Target, an AIDA repeat-containing protein from Escherichia coli: INTDIVSGLQQIMANGTAEGSIINGGSQVVNEGGLAENSVLNDGGTLDVREKGSATGIQQSSQGALVATTRATRVTGTRADGVAFSIEQGAANNILLANGGVLTVESDTSSDKTQVNMGGREIVKTKATATGRTLTGGEQIVEGVANETTINDGGI

Starting antibody Fv: VH: EVQLVESGGGLVQPGGSLRLSCAASGYTFTDRSINWVRQAPGKGLEWVGWINTDSGRTTYAADFKRRFTFSLDTSKSTAYLQMNSLRAEDTAVYYCAKRSNFGPNFGAYIDVWGQGTLVTVSS VL: DIQLTQSPSSLSASVGDRVTITCSASQDIYEYLNWYQQKPGKAPKVLIYFADFLQSGVPSRFSGSGSGTDFTLTISSLQPEDFATYYCQQDLGSPATFGQGTKVEIK

A model of the two together, with the target as the first chain:
């Protein structure tokens, strides 16, 4: 069992792999060609999966900041509420964005049912489609351009 | 609204000690970390460190970790900076500031700053 | 430590000018860069976070761009109240670090 505690910066480079990282207030960044398996993204930590990076088996706490793009190779995991989330082949589903989390929905890609809580932001690029997003408790609503659908919850 | 108020600055001799206070109001104190940043006269901003107001965990910039200690009184929504073995180069305005995010997380920004309190270290 | 170098260290410009300030990081910091404005005798305030997100209440003439190691703060039409010193700050690594500052003076 490999357990890395990330309290600073961990960068996973091409052909690099990390297994079972525990992200406790630090940042794990998965670069192109890198792989993170079974990371635990605790409150106050950041997991950033770059274009063509992969992160699978993520266990995300409610205040864990996921930073991702629809051009990531694969991002999969489970939110603290038990809901499975994924980014695969340019389609993001059920992504939770909180506490500094950001999802970039790139051109010609899509997202569905993104949950955007306080501190989260979804960026929808031109020719991207975001469907069914929920904005909860946030004081910020982040909109992309072209083909947006936005549901405002009226705030506090 | 959200306010941070520093106090406790003043004149102190080299080698002396001083404790700064940072009183927070207008938000739930334990939800956001407190940063300490200083600025010597005519100089730029220098990060001193931060404290997780929920857990009490601290991180210091390397130059300060032997002489400076952060602490909290959560019942008073107050953070403290204890400065020991002070030197002339520690003369600066000291700011406390809250981060925008919960907990100790990185990738956040400092959204509310106090007014600063001046510490002067001179013979 | 991640070092940030701002350019220029100071500049003078006229009201209405487009002003550009750069910040270069000693290593890849992705988008984890913030910009602060500080007026004389005042505490800093945040303008831009995560490279290009505009803080609530900040005028739209301010914008940020860049990623990786090279970042830019732009003021599209300089106003008299924009006389200040501007700092970039990275928040990817510990310790958090600031650039040395860029002083903007109005001609």
């Amino acid at each position: 069992i490999n357990t890395d505690i990330v309290s600073g910066l961990q960068q996973i480079m091409a052909n690099g792999t990390a297994e079972g990282s525990i992200i406790n207030g630090g940042s794990q960044v998965v670069n192109e060609g890198g792989l993170a398996e079974n990371s635990v993204l605790n409150d106050g930590g950041t997991l950033d999966v770059r274009e063509k990076g992969s992160a699978t088996g993520i266990q995300q706490s409610s205040q864990g900041a996921l930073v991702a793009t629809t051009r990531a190779t694969r991002v999969t995991g489970t939110r603290a509420d038990g809901v499975a989330f994924s980014i695969e082949q340019g389609a993001a589903n059920n992504i939770l964005l909180a506490n500094g989390g950001v999802l970039t929905v790139e051109s010609d890609t899509s997202s569905d049912k993104t949950q955007v809580n306080m501190g989260g932001r979804e960026i929808v690029k031109t020719k991207a489609t975001a469907t069914g997003r929920t904005l909860t408790g946030g004081e910020q609503i982040v909109e992309g351009v072209a083909n947006e659908t936005t549901i405002n919850d009226g705030g506090i | 609204e959200v306010q941070l108020v520093e106090s406790g600055g003043g004149l102190v001799q080299p080698g002396g000690s001083l404790r700064l206070s940072c009183a927070a109001s207008g938000y739930t104190f334990t939800d956001r970390s407190i940063n300490w940043v200083r600025q010597a006269p005519g100089k730029g901003l220098e990060w001193v460190g931060w404290i997780n107001t929920d857990s009490g965990r601290t991180t210091y910039a390397a130059d300060f970790k032997r002489r400076f200690t952060f602490s909290l009184d959560t019942s008073k929504s107050t953070a403290y900076l204890q400065m020991n073995s002070l030197r002339a180069e520690d003369t600066a305005v000291y700011y406390c500031a809250k981060r925008s995010n919960f907990g100790p997380n990185f990738g956040a920004y400092i959204d509310v700053w106090g007014q600063g309190t001046l510490v002067t270290v001179s013979s | 430590d991640i070092q940030l170098t701002q350019s220029p260290s100071s500049l003078s410009a006229s009201v209405g000018d487009r002003v550009t300030i750069t910040c270069s990081a000693s290593q890849d910091i992705y988008e984890y860069l913030n910009w602060y404005q500080q007026k004389p005798g005042k505490a800093p305030k945040v303008l831009i976070y995560f490279a290009d997100f505009l803080q609530s209440g900040v005028p739209s003439r301010f914008s940020g761009s860049g990623s990786g190691t090279d970042f830019t703060l732009t003021i599209s039409s300089l106003q008299p109240e924009d006389f200040a010193t501007y700092y970039c700050q990275q928040d990817l690594g510990s310790p958090a670090t600031f650039g040395q500052g860029t002083k903007v003076e109005i001609k």

The site spanned target strands and adjoining glycine-rich loops. In CDR-H3, VH Asn101, Phe102, Asn105 and Phe106 lay against target Gly25, Gly44, Thr46, Gln63 and Asn99. VL Tyr30, Glu31 and Tyr32 made polar contacts with target Gln11, Asn31, Asp48 and Arg50, while VL Phe53 covered target Arg121 and Ile123.

Binder residues are marked VH or VL, and numbering runs sequentially along each chain. All structures and changes in binding were computed, and none was measured.

The first variant, VL p.Tyr30Asn with p.Phe53Gln, was predicted to bind far worse than the starting baseline. The tyrosine had hydrogen-bonded to target Gln11 and Asn31, and both rings had provided packing. No reliable pose emerged; the small amides probably could not cover the same surface.

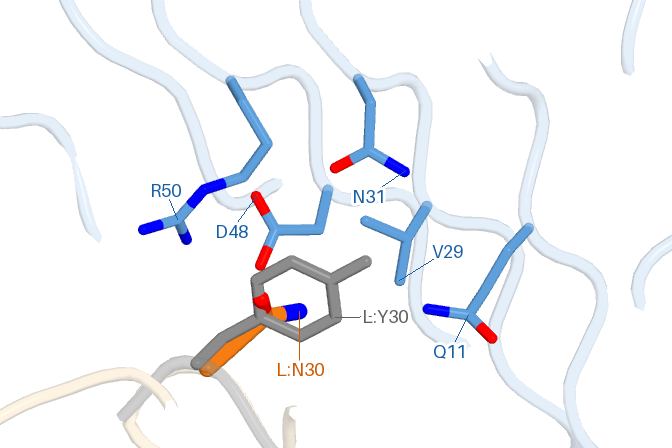
VL p.Tyr30Asn overlaid on the earlier pose near target Gln11, Val29 and Asn31, with the old side chain gray, the new one orange and target residues blue. Only one of the repeated predictions is pictured each time, with dashes for its possible hydrogen bonds; the description keeps to bonds found in a majority of the models.

VL p.Tyr30Phe with p.Phe53Tyr was strongly disfavored by the calculation and could not be placed with confidence. Both positions stayed aromatic, but one lost the hydroxyl suited to target Gln11 and Asn31, while the other gained one near nonpolar target Ile123. Either change could have been responsible.

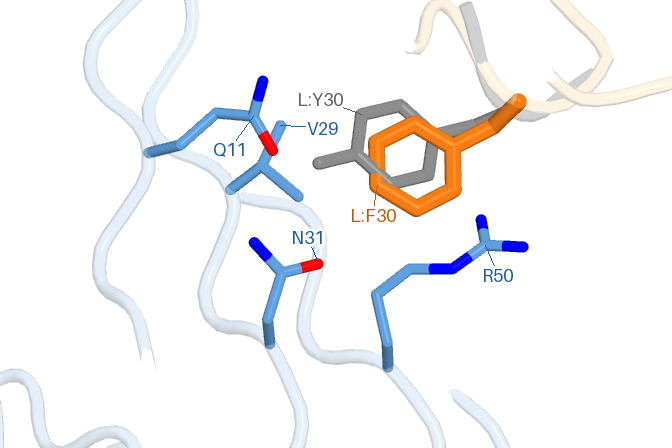
VL p.Tyr30Phe beside target Gln11, Val29, Asn31 and Arg50.

With VH p.Pro104Val and p.Asn105Leu, predicted binding fell sharply. The proline had only grazed the target, whereas the asparagine had rested on target Gly44 and hydrogen-bonded to the Asn99 backbone. The pose became uncertain, perhaps through lost polarity or an altered loop shape.

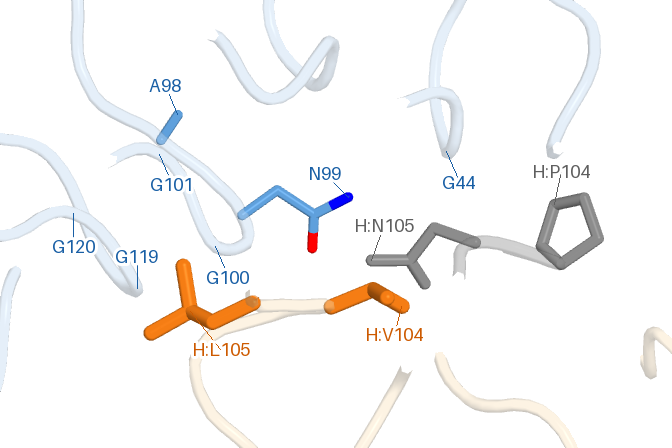
VH p.Pro104Val and p.Asn105Leu overlaid on the earlier pose near target Gly44 and Asn99.

VH p.Arg57His plus p.Asn101Gln was predicted to bind worse. VH position 57 was peripheral with either residue. The glutamine lost the asparagine's packing and hydrogen bond at target Asn99, suggesting that the longer amide fitted poorly.

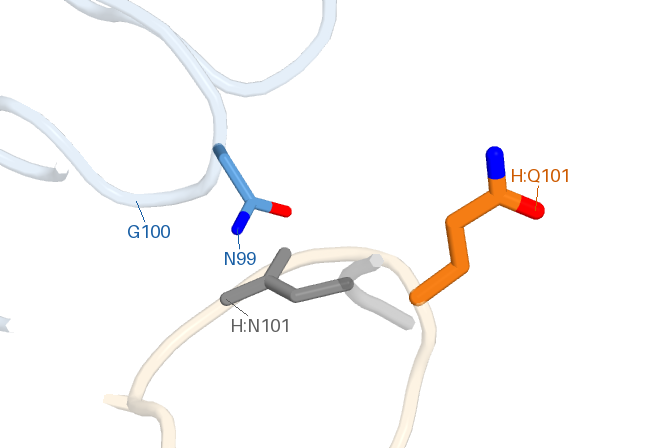
VH p.Asn101Gln next to target Asn99 and Gly100.

Pairing VH p.Asn101Ser with p.Pro104Gly was disfavored by the calculation. The serine still lay against target Asn99 but lacked the hydrogen bond. The glycine formed a main-chain hydrogen bond with target Gly44, yet the pose moved and VH Asn105 lost its packing there.

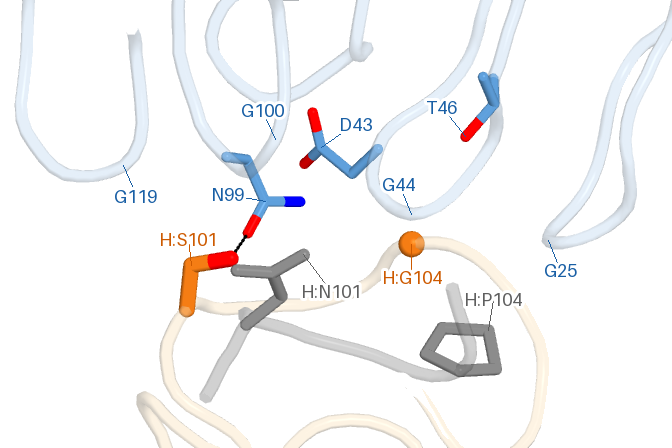
VH p.Asn101Ser and p.Pro104Gly with target Asp43, Gly44 and Asn99.

For VH p.Tyr109Ser with VL p.Tyr32Trp, the prediction was much worse binding, without a dependable pose. VH Tyr109 had made no consistent target contact, but VL Tyr32 had hydrogen-bonded to target Asp48. The bulkier indole may have missed that bond, or the serine may have left CDR-H3 less supported.

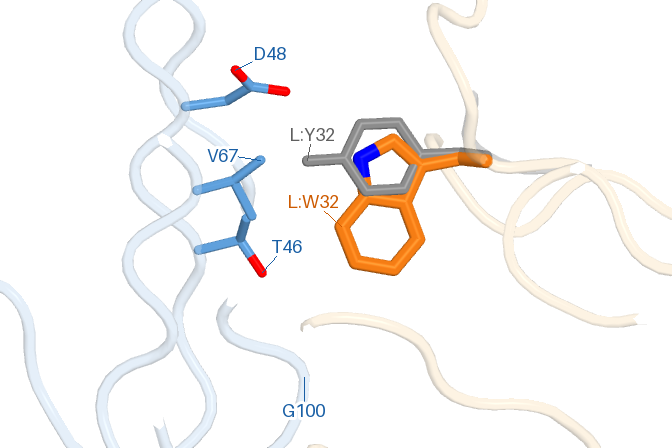
VL p.Tyr32Trp overlaid on the earlier pose near target Thr46, Asp48 and Val67.

VH p.Pro104Gly with VL p.Phe50Trp was predicted to bind better and became the baseline. Where the phenylalanine had only brushed target Val102, the tryptophan packed against both Val67 and Val102, plausibly because its larger ring spanned this hydrophobic patch. The glycine made little contact itself, while VH Phe102 gained packing on target Asp43 and VH Asn105 lost it on target Gly44.

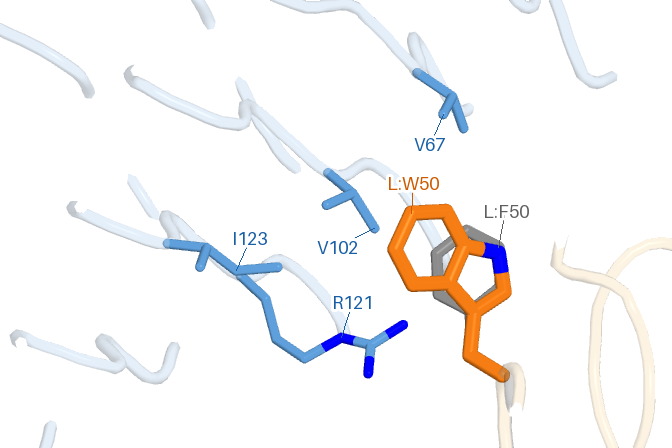
VL p.Phe50Trp beside target Val67 and Val102.

VH p.Asn105Ile and p.Gly107Lys together were heavily disfavored by the calculation. The isoleucine lost the main-chain hydrogen bond that the asparagine made with target Gly25 in this baseline. The lysine bonded to the target Gly44 backbone and met Gly45 and Thr46, but the pose shifted and VH Phe102 left target Asp43 and Gln63. The new contacts apparently did not repay those losses.

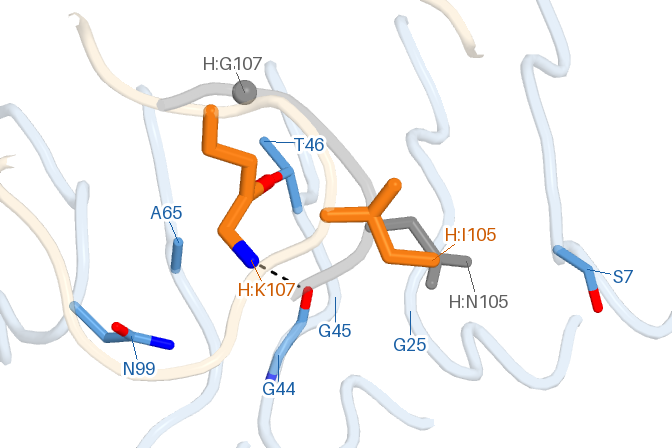
VH p.Asn105Ile and p.Gly107Lys among target Gly25, Gly44, Gly45 and Thr46.

The variant carrying VH p.Phe106Asn and VL p.Glu31Leu was predicted to bind far worse, and its pose was unresolved. The phenylalanine had touched the target only lightly, whereas the glutamate had formed a salt bridge with target Arg50. Losing that charge pair was a plausible cause, though it was not tested alone.

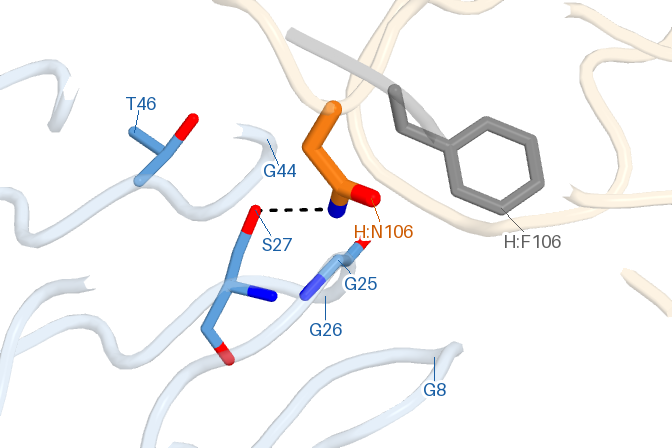
VH p.Phe106Asn near target Gly25, Ser27 and Thr46.

VH p.Gly107Ser with VL p.Tyr49Asn was favored by the calculation, and both were carried forward. The serine turned a marginal contact with target Thr46 into packing and a hydrogen bond, as a small hydroxyl side chain can. That gain may have outweighed the loss of the framework tyrosine's packing on target Arg121, since the asparagine found no steady partner.

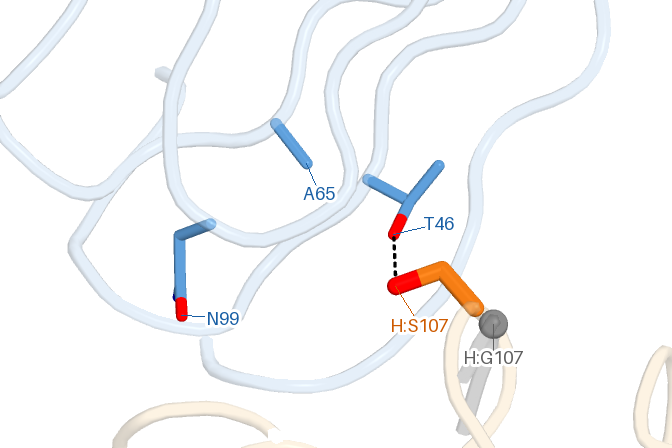
VH p.Gly107Ser with target Thr46, Ala65 and Asn99.

After VH p.Phe102Met and p.Gly104Gln, predicted binding was worse. The methionine kept the packing on target Asp43 and Gln63 and the main-chain bond to Asn99, while the glutamine, like the glycine, only skimmed the surface. The contacts did not explain the decline.

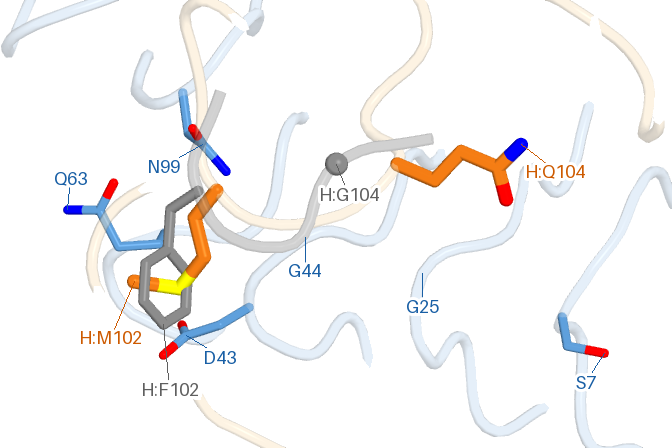
VH p.Phe102Met and p.Gly104Gln near target Asp43, Gly44, Gln63 and Asn99.

Combining VH p.Asn101Leu and p.Phe106Leu gave better predicted binding and a new baseline. VH Leu101 kept the packing on target Asn99. VH Leu106 settled against target Ser27 and Thr46 and bonded to Thr46 through its backbone, suggesting a closer fit than the ring's glancing one. As the pose adjusted, VH Asn105 gained hydrogen bonds to target Thr46 and Asn99, VH Phe102 traded target Gln63 for Gly44, and VL Trp50 lost target Val67.

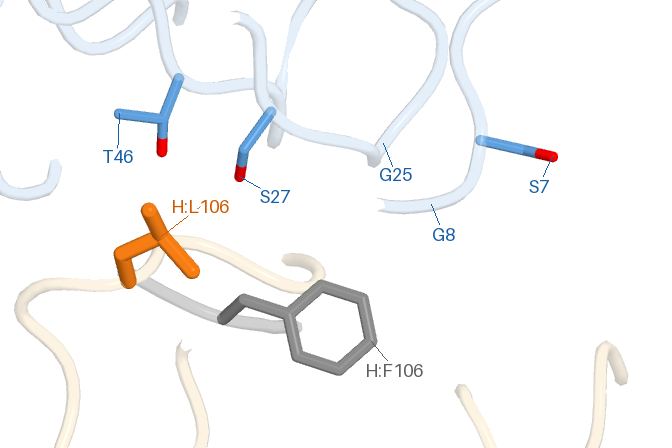
VH p.Phe106Leu beside target Gly25, Ser27 and Thr46.

VL p.Asn49Tyr with p.Phe53Asn was disfavored by the calculation. By then VL Asn49 hydrogen-bonded to target Arg121, which the restored tyrosine scarcely reached. VL Asn53 bonded to that arginine instead, but gave up the ring's packing across target Arg121, Ile123 and Ile141, probably a poor exchange on so nonpolar a surface.

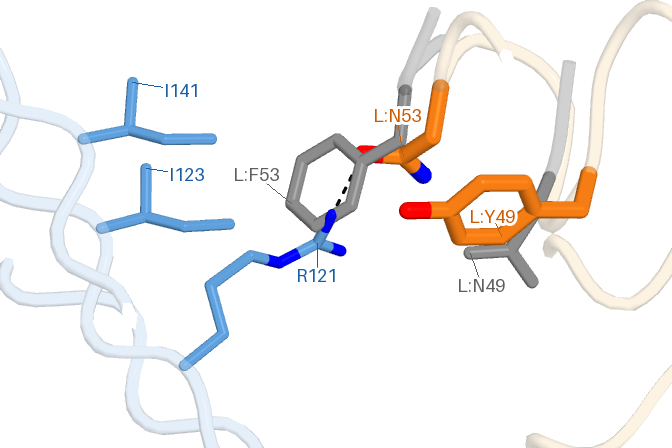
VL p.Asn49Tyr and p.Phe53Asn with target Arg121, Ile123 and Ile141.

VH p.Phe102Gly with p.Gly104Pro was predicted to bind far worse. Removing the ring removed its packing on target Asp43 and Gly44, and the bond to Asn99 went too. The proline, which restricts the backbone and lacks an amide hydrogen, met target Asp43 but lost the main-chain bond with Gly44. VH Asn105 and Leu106 also lost their hold on target Thr46, suggesting disruption along the loop.

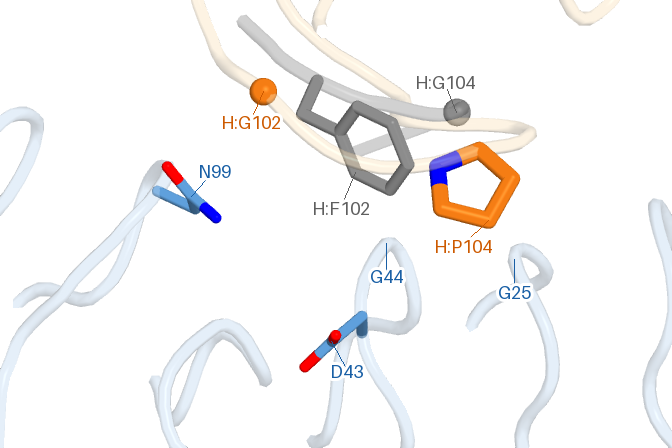
VH p.Phe102Gly and p.Gly104Pro near target Asp43, Gly44 and Asn99.

The best design combined VH p.Asn101Leu, p.Pro104Gly, p.Phe106Leu and p.Gly107Ser with VL p.Tyr49Asn and p.Phe50Trp. It was predicted to bind far better than the start, with a confidently modelled interface.

Final sequences: VH: EVQLVESGGGLVQPGGSLRLSCAASGYTFTDRSINWVRQAPGKGLEWVGWINTDSGRTTYAADFKRRFTFSLDTSKSTAYLQMNSLRAEDTAVYYCAKRSLFGGNLSAYIDVWGQGTLVTVSS VL: DIQLTQSPSSLSASVGDRVTITCSASQDIYEYLNWYQQKPGKAPKVLINWADFLQSGVPSRFSGSGSGTDFTLTISSLQPEDFATYYCQQDLGSPATFGQGTKVEIK

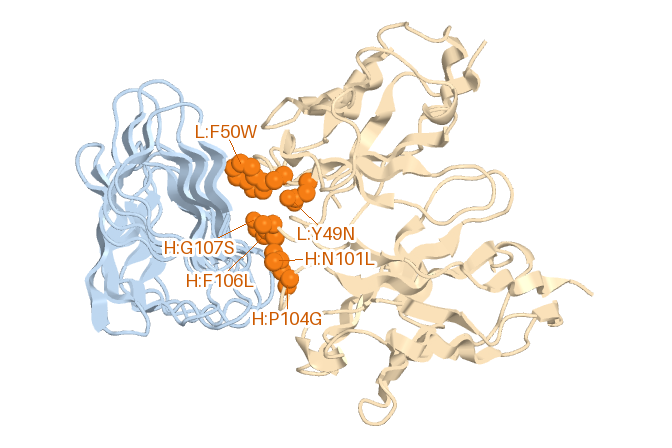
The final complex, with the target pale blue, the binder pale orange and side chains that differ from the start as orange spheres.

Because replacements came in pairs, preferences at single positions remained inferences. In CDR-H3, the predictions favored close packing and backbone hydrogen bonds: VH Leu101 on target Asn99, an aromatic VH Phe102 over target Asp43 and Gly44, flexible VH Gly104 against target Gly44, and aliphatic VH Leu106 on target Ser27 and Thr46. Small polar side chains completed the loop, with VH Asn105 bonding to target Thr46 and Asn99, and VH Ser107 ultimately to the target Gly100 backbone.

In VL, the predictions favored keeping the hydroxyl-bearing Tyr30 and Tyr32 and acidic Glu31 opposite target Gln11, Asn31, Asp48 and Arg50. Nonpolar surfaces suited VL Trp50 on target Val102, VL Phe53 on target Ile123 and Ile141, and VL Leu92 on target Leu9, while VL Asn49 offered an amide to target Arg121. The changes to avoid, by these calculations, were stripping the CDR-L1 polar contacts, making VL 53 more polar, removing the ring at VH 102, making VH 105 hydrophobic, and putting bulky residues at VH 104 or 107.